Substitutions in a minibinder against a DUF1641 protein

The target is a DUF1641 domain-containing protein from Enterobacterales, and the sequence used here may be just one domain of it. Its site is mostly helical, with hydrophobic side chains bordered by acidic ones.

Target: MPAADIDVMWTKLLKEDAGSRKMILEEIHELIRDGEIETAKGMLRTLIKVTCGFPAISNEVGRNSKSIMRMLSPDTDPGVKAFMAVVKAAERQSLKML

Starting binder, 86 residues: SLSIEELKPILPVLEVMISVLVLMRMILMALEKEAEEEGDEEAKAILKTLRKILDKVSRIVLRAYYRTQVELKKKIEEEEEEEEEQ

Folding the sequences together gives this model.
């Protein structure tokens, strides 16, 4: 099976299935609770990329997309309020999707 | 602690596992939709249970995948920093 077909299915699944988005969000929250912030960033980047996109997050939290992408980059140390605002925005955007 | 050479081959395996899990979830979604349209409440309950089990497995595999990515990137950056300091 070509990788492109699997990537299309992955994107389609997360866009069309609220249960899948909820599953990933629950895992992100558990990782944050456990202090595994770098791992949570990776999942969060994927979720945003394949669902609402960084511009939607930018609009909601009032930060430009480049700043948000840097915040979620490996080994950056964002302020906890700013980071959690992005997490909550991703959650709200995921709930808006049908 | 695993080396770069031990971590690198783990990522493709986890990627294949994730791809299989995504495909399985899409199949379950189609079966759940069919059960809903037919009003088959027993099938719906069974399929929901299977989806919950699949989601638990999926969370384990996804966590392993992203943890491996983080560890591999960290080790590569540590080697690059050590080389620059020499």
């Amino acid at each position: 099976m070509p990788a492109a077909d699997i990537d299309v299915m992955w994107t389609k699944l997360l866009k069309e299935d609220a249960g899948s988005r909820k599953m990933i969000l629950e895992e992100i929250h558990e990782l944050i609770r456990d202090g595994e912030i770098e791992t949570a960033k990776g999942m969060l980047r994927t979720l945003i990329k394949v669902t609402c996109g960084f511009p939607a997050i930018s609009n909601e939290v009032g930060r430009n997309s480049k700043s948000i992408m840097r915040m979620l980059s490996p080994d950056t140390d964002p302020g906890v309020k700013a980071f959690m605002a992005v997490v909550k925005a991703a959650e709200r955007q995921s709930l808006k999707m049908l | 602690s695993l080396s770069i050479e031990e971590l690198k081959p783990i990522l493709p395996v986890l990627e294949v596992m994730i791809s299989v899990l995504v495909l399985m979830r899409m199949i379950l979604m189609a079966l759940e939709k069919e059960a809903e349209e037919e009003g088959d409440e027993e099938a719906k309950a069974i399929l929901k249970t299977l989806r919950k089990i699949l989601d638990k497995v999926s969370r384990i595999v996804l966590r392993a995948y992203y943890r491996t990515q983080v560890e591999l990137k960290k080790k590569i950056e540590e080697e690059e920093e050590e080389e620059e300091e020499q």

The binder's first helix lies against target Met9, Trp10 and Leu13. Its second crosses target Met23, the acidic Glu26, Glu27 and Glu30, and the surface around Met43. All structures and outcomes here are computed, with no affinity measurements behind them. Each mutant is made from, and compared with, the best design so far, called the incumbent. Substitutions always refer to the binder.

The first mutant combines Ile18Trp, Ser19Met and Arg63Trp, and is predicted to be very harmful. In the incumbent, Ile18 and Ser19 only graze target Trp10 and Ile6, while Arg63 forms salt bridges with target Glu27 and Glu30. The mutant yields no reliable bound structure. Added bulk and lost charge pairing are both plausible causes.

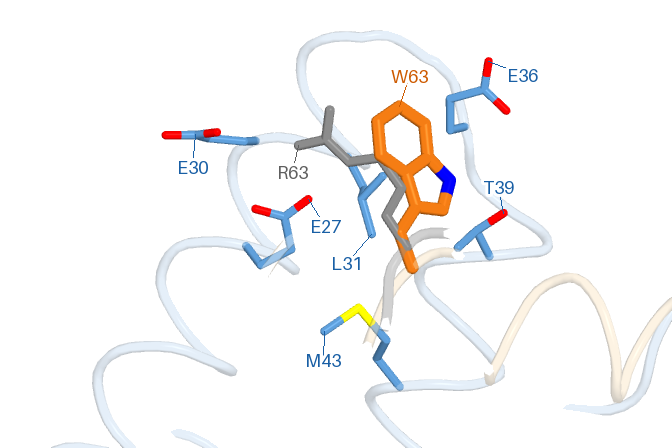
Arg63Trp near target Glu27, Glu30 and Leu31, with the old side chain in gray, the new one in orange and target residues in blue. The close-ups each come from a single predicted structure, whose polar contacts are dashed; the description keeps to bonds found in a majority of the models.

With Leu62Ile, Arg63Tyr and Lys73Arg, predicted affinity decreases. Ile62 keeps target Trp10 and adds Ile24 and Met43, and Arg73 gains a salt bridge to target Asp75. Tyr63 hydrogen bonds to target Glu36 but gives up the bridges to Glu27 and Glu30. Losing a positive charge beside these glutamates may outweigh the gains.

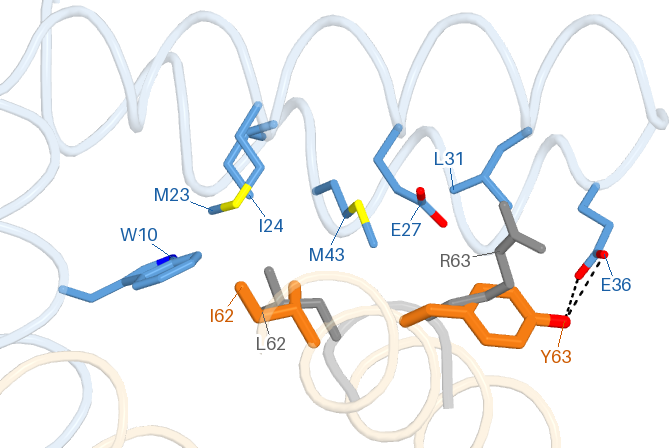
Arg63Tyr and Leu62Ile, with target Trp10, Ile24, Glu27, Glu36 and Met43.

Val22Met, Arg63Met and Tyr66Gly together are predicted to be strongly deleterious. Val22 normally rests against target Met9, Trp10 and Leu13, and Tyr66 covers target Gly42 and Met43 while hydrogen bonding to Thr46. Glycine removes that ring and tends to destabilize helices, and Met63 cannot form salt bridges. With no trustworthy model of the complex, these effects cannot be separated.

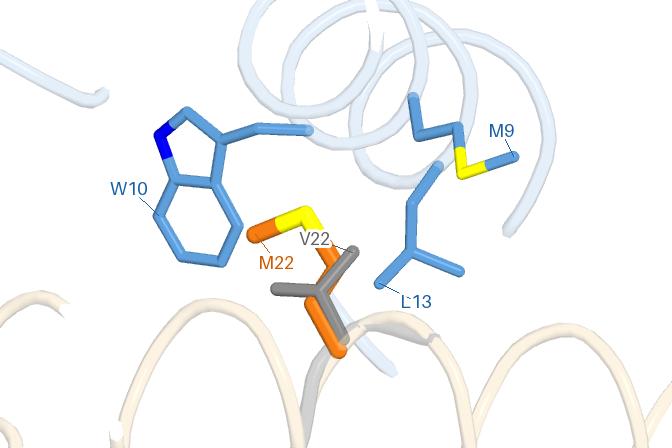
Val22Met laid onto the earlier design's pose, beside target Met9, Trp10 and Leu13.

Asp55His alone is predicted to be beneficial. Aspartate touches only target Met23, whereas histidine also reaches Gly19, although binder Arg25 loses its contact and hydrogen bond with target Ser20. A ring can lie close to a glycine, which has no side chain in the way, and shedding a negative charge probably suits this acidic target. This mutant becomes the incumbent.

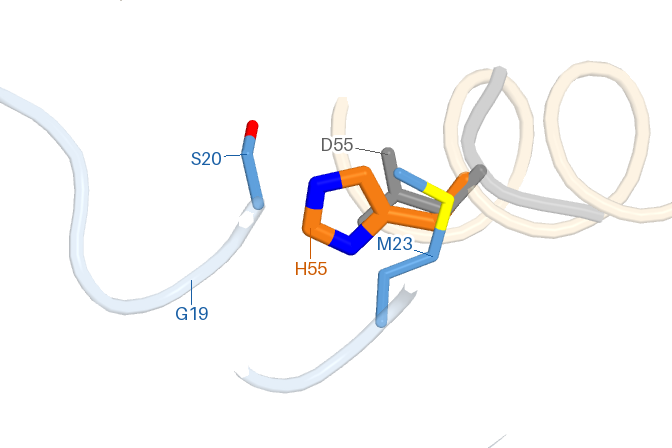
Asp55His beside target Gly19, Ser20 and Met23.

Val22Ile is predicted to be neutral. Isoleucine meets the same target Met9, Trp10 and Leu13 as valine, with only small packing shifts nearby. The patch seems to accommodate an extra carbon without rewarding it, and the incumbent stays.

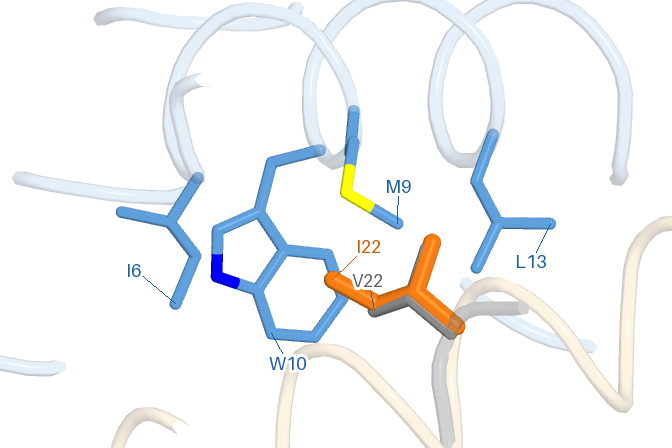
Val22Ile against target Met9, Trp10 and Leu13.

When Val22Ile is joined by Arg25Leu and Glu83Gly, predicted affinity increases. Leu25 keeps the contact with target Leu13 but drops arginine's salt bridge to target Asp17, which binder Arg51 takes over. Binder Ser19 now touches target Met9. Since Ile22 was neutral alone and position 83 has no lasting target contact, a better hydrophobic match at 25 is an appealing explanation, though Leu25 is not tested by itself. All three substitutions enter the incumbent.

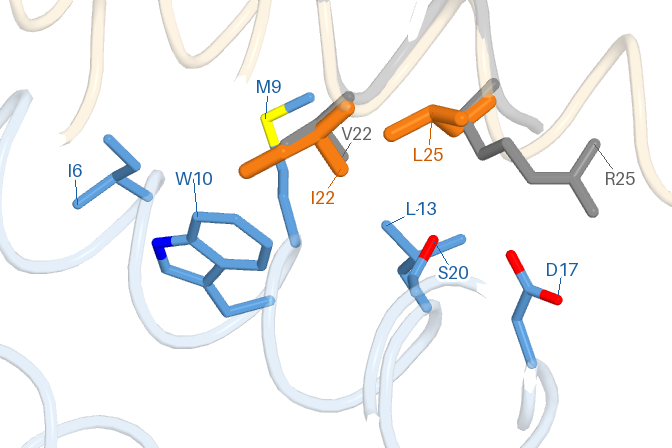
Val22Ile and Arg25Leu, with target Met9, Trp10, Leu13 and Asp17.

The combination of Ile22Phe, Leu25Ile and Met26Gln is predicted to be highly harmful. Phe22 and Ile25 keep their predecessors' partners, while Gln26 holds target Leu13 but loses Lys12. His55 gains hydrogen bonds to target Asp17 and Ser20, and Ser58 leaves target Met23. These shifts hardly explain so large a drop; a bulky ring and a polar amide may fit the hydrophobic patch poorly.

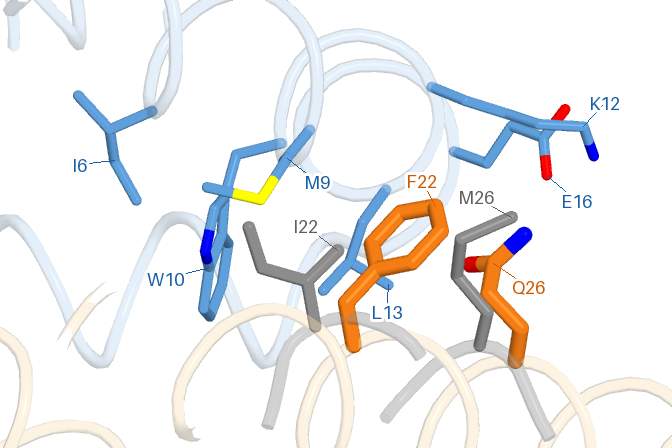
Ile22Phe and Met26Gln, with target Met9, Trp10, Lys12 and Leu13.

Met29Val, Lys44Gln and Ile76Glu are predicted to be harmless as a set. Valine touches target Glu16 and Asp17 just as methionine does, and positions 44 and 76 make no persistent contact with the target. Position 29 apparently does not need a long side chain. With nothing gained, the incumbent is retained.

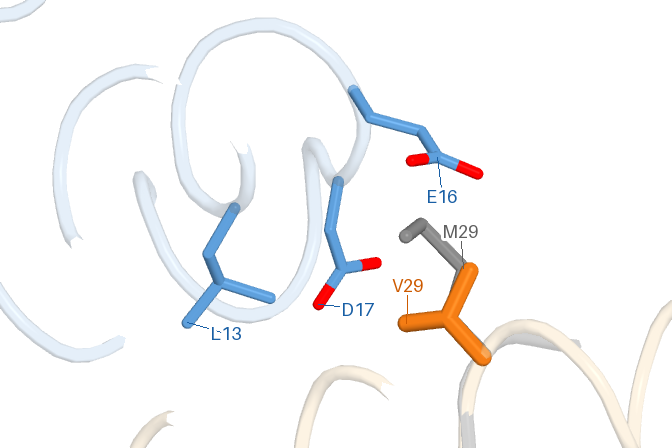
Met29Val near target Leu13, Glu16 and Asp17.

Predicted affinity decreases with Ser19Val, Leu25Lys and Glu77Lys. Val19 still touches target Met9, and Lys77 turns a like-charge encounter with target Asp75 into a salt bridge. However, binder Lys73 leaves target Pro74 and sits near the positive target Arg45, and His55 loses target Gly19. Lys25 also puts a charge beside target Leu13. Any of these could offset the new bridge.

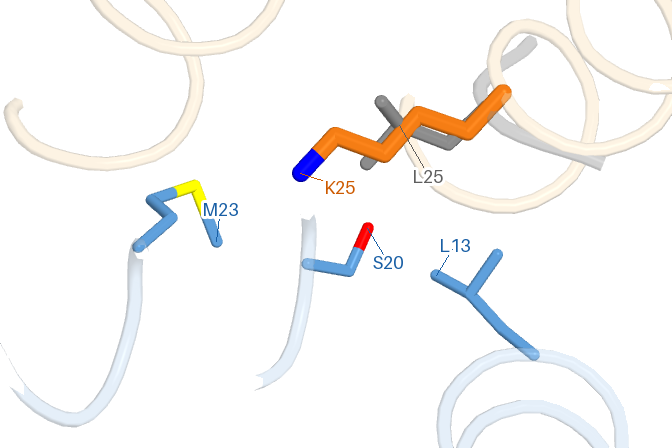
Leu25Lys with target Leu13, Ser20 and Met23.

A mutant carrying Leu25Phe, Met29Arg and Tyr66Phe is predicted to be deleterious. Phe25 extends to target Met23, and Arg29 gains a salt bridge to target Asp17 and a hydrogen bond to the Glu16 backbone. Phe66 preserves the ring's packing but lacks the hydroxyl that bonds to target Thr46. That lost bond is one possible cause, and crowding by Phe25 another.

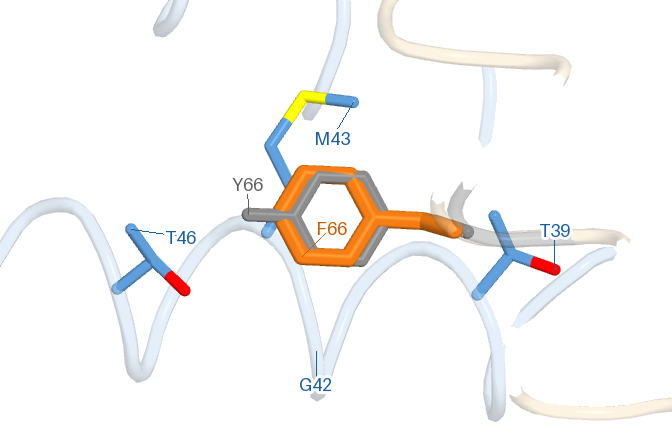
Tyr66Phe with target Gly42, Met43 and Thr46.

Ser19Tyr, Met29Tyr and Arg63Lys leave predicted affinity about the same. Tyr19 stays on target Met9, and Tyr29 adds a hydrogen bond to the backbone of target Glu16. Lys63 reproduces what arginine does in this incumbent, lying against target Glu27 and Leu31 and pairing with Glu27. This suggests that either long, positive side chain can serve there. The incumbent is unchanged.

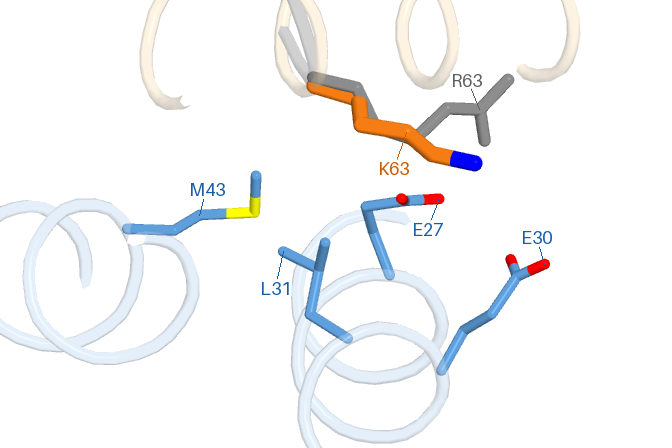
Arg63Lys beside target Glu27, Glu30 and Leu31.

Glu15Tyr, Tyr66Glu and Lys73Met bring a large decrease in predicted affinity. Tyr15 turns a glancing contact into packing against target Pro2, Ala3 and Ile6, with backbone hydrogen bonds. But Glu66 loses the bond to target Thr46 and places a carboxylate against Gly42 and Met43, where it probably pays to shed water. Met73 also gives up the salt bridge that the incumbent's lysine makes with target Asp75.

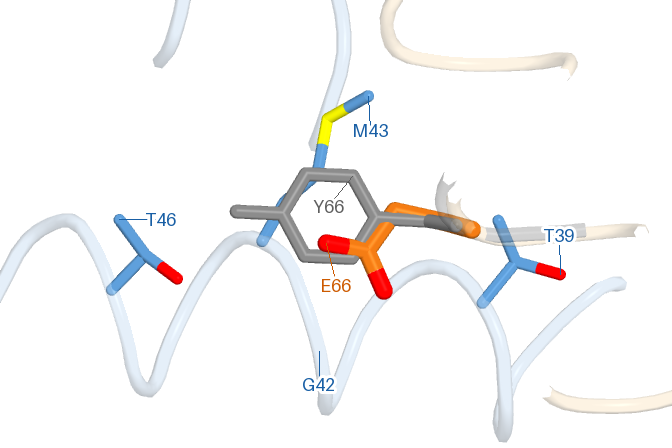
Tyr66Glu with target Thr39, Gly42, Met43 and Thr46.

Ile22Val, Leu25Gln and His55Asp are together predicted to be harmful. Val22 and Gln25 keep the same target partners, but Asp55 no longer reaches target Gly19, and binder Glu32 comes close to the like-charged target Asp17. The result agrees with the earlier gain from histidine, although a polar glutamine against target Leu13 may contribute too.

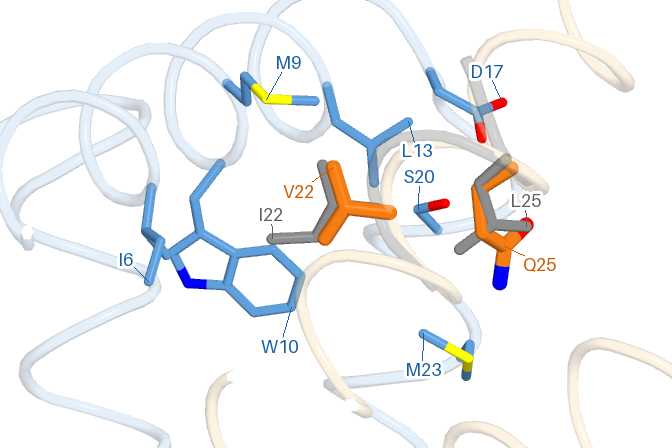
Ile22Val and Leu25Gln, with target Met9, Trp10 and Leu13.

Predicted affinity decreases sharply for Ile22Met, His55Ala and Tyr66Ile. No dependable binding arrangement emerges, so only the old contacts offer clues. Alanine is probably too short to span target Gly19 and Met23, isoleucine cannot hydrogen bond to target Thr46, and flexible methionine replaces a branched side chain on the patch around target Trp10.

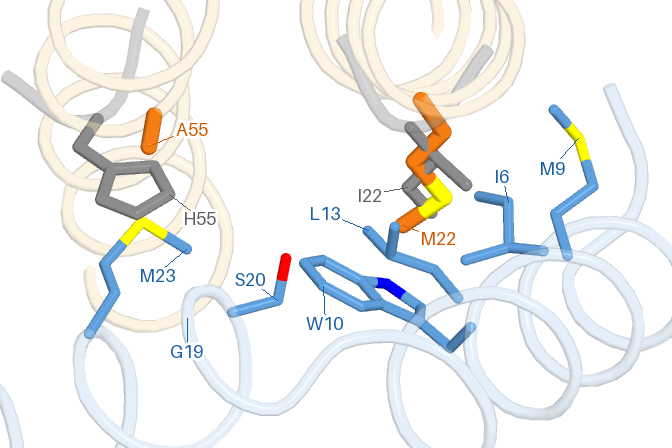
Ile22Met and His55Ala, with target Met9, Trp10, Leu13, Gly19 and Met23.

The single substitution Leu25Asn is predicted to be deleterious. Asparagine still touches target Leu13, so the contacts alone do not explain the loss. Its amide is similar in size to leucine's side chain, but polar and less favorable in a helix. This isolated comparison supports leucine at 25, plausibly for both its hydrophobicity and its helical preference.

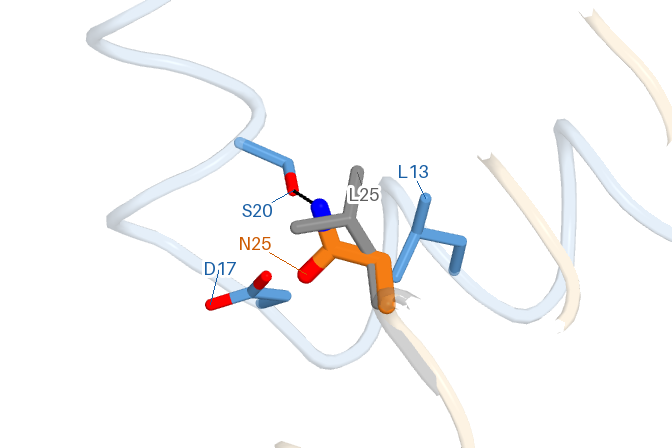
Leu25Asn near target Leu13, Asp17 and Ser20.

Leu25Pro, Met26Leu and Arg63Trp are predicted to be severely harmful, and the complex cannot be modelled with confidence. Proline lacks a backbone NH and may distort the helix where positions 25 and 26 meet target Leu13. Trp63 again removes the charge facing target Glu27. The effect of Leu26 cannot be judged in this company.

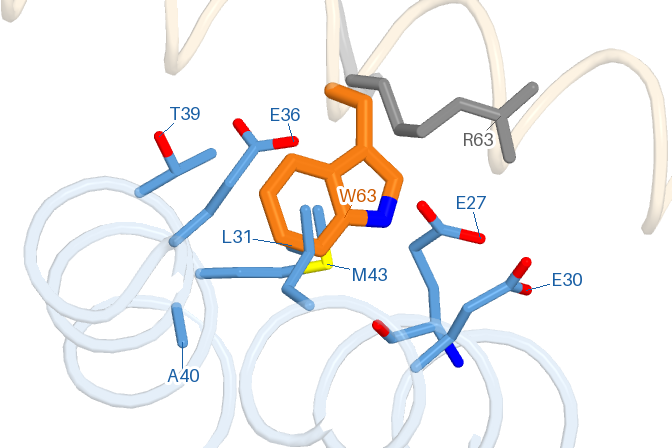
Arg63Trp laid onto the earlier design's pose, near target Glu27, Glu30 and Leu31.

The best design overall is the remaining incumbent, carrying Val22Ile, Arg25Leu, Asp55His and Glu83Gly. Its predicted binding is far better than that of the starting design, and its interface is modelled with confidence.

Final binder: SLSIEELKPILPVLEVMISVLILMLMILMALEKEAEEEGDEEAKAILKTLRKILHKVSRIVLRAYYRTQVELKKKIEEEEEEGEEQ

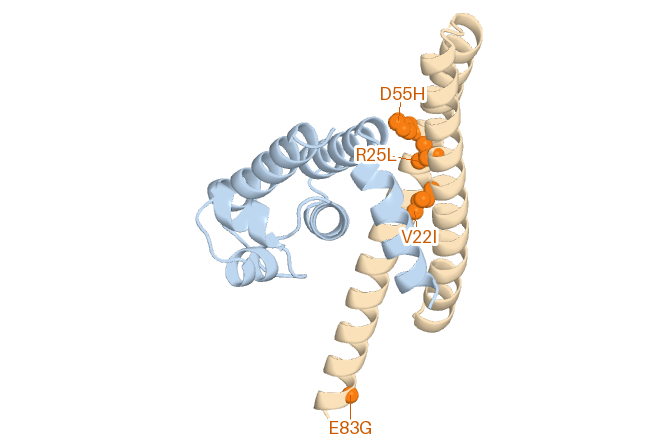
The whole final complex, with the target in pale blue, the binder in pale orange and side chains that differ from the start as orange spheres.

Against this target, the predictions favor medium-sized hydrophobic side chains on the Met9, Trp10 and Leu13 patch: binder valine or isoleucine at 22 and leucine at 25, with Met26 and Leu62 alongside. They prefer histidine to aspartate at binder position 55, over target Gly19 and Met23. The target's acidic residues are met by positive ones, with binder Arg51 at Asp17, Arg59 at Glu26, Glu27 and Glu30, Arg67 at Glu36 and Lys73 at Asp75, though the first three are never varied. Binder position 63 appears to need arginine or lysine, and 66 a tyrosine, whose ring covers target Gly42 and Met43 while its hydroxyl reaches Thr46. Evidence for both comes from combined substitutions.

Binder positions 19 and 29 look more permissive, and extra contacts at the edges do not guarantee a predicted gain. The predictions favor avoiding polar side chains or proline at 25, methionine or phenylalanine at 22, loss of the positive charge at 63 and replacement of Tyr66.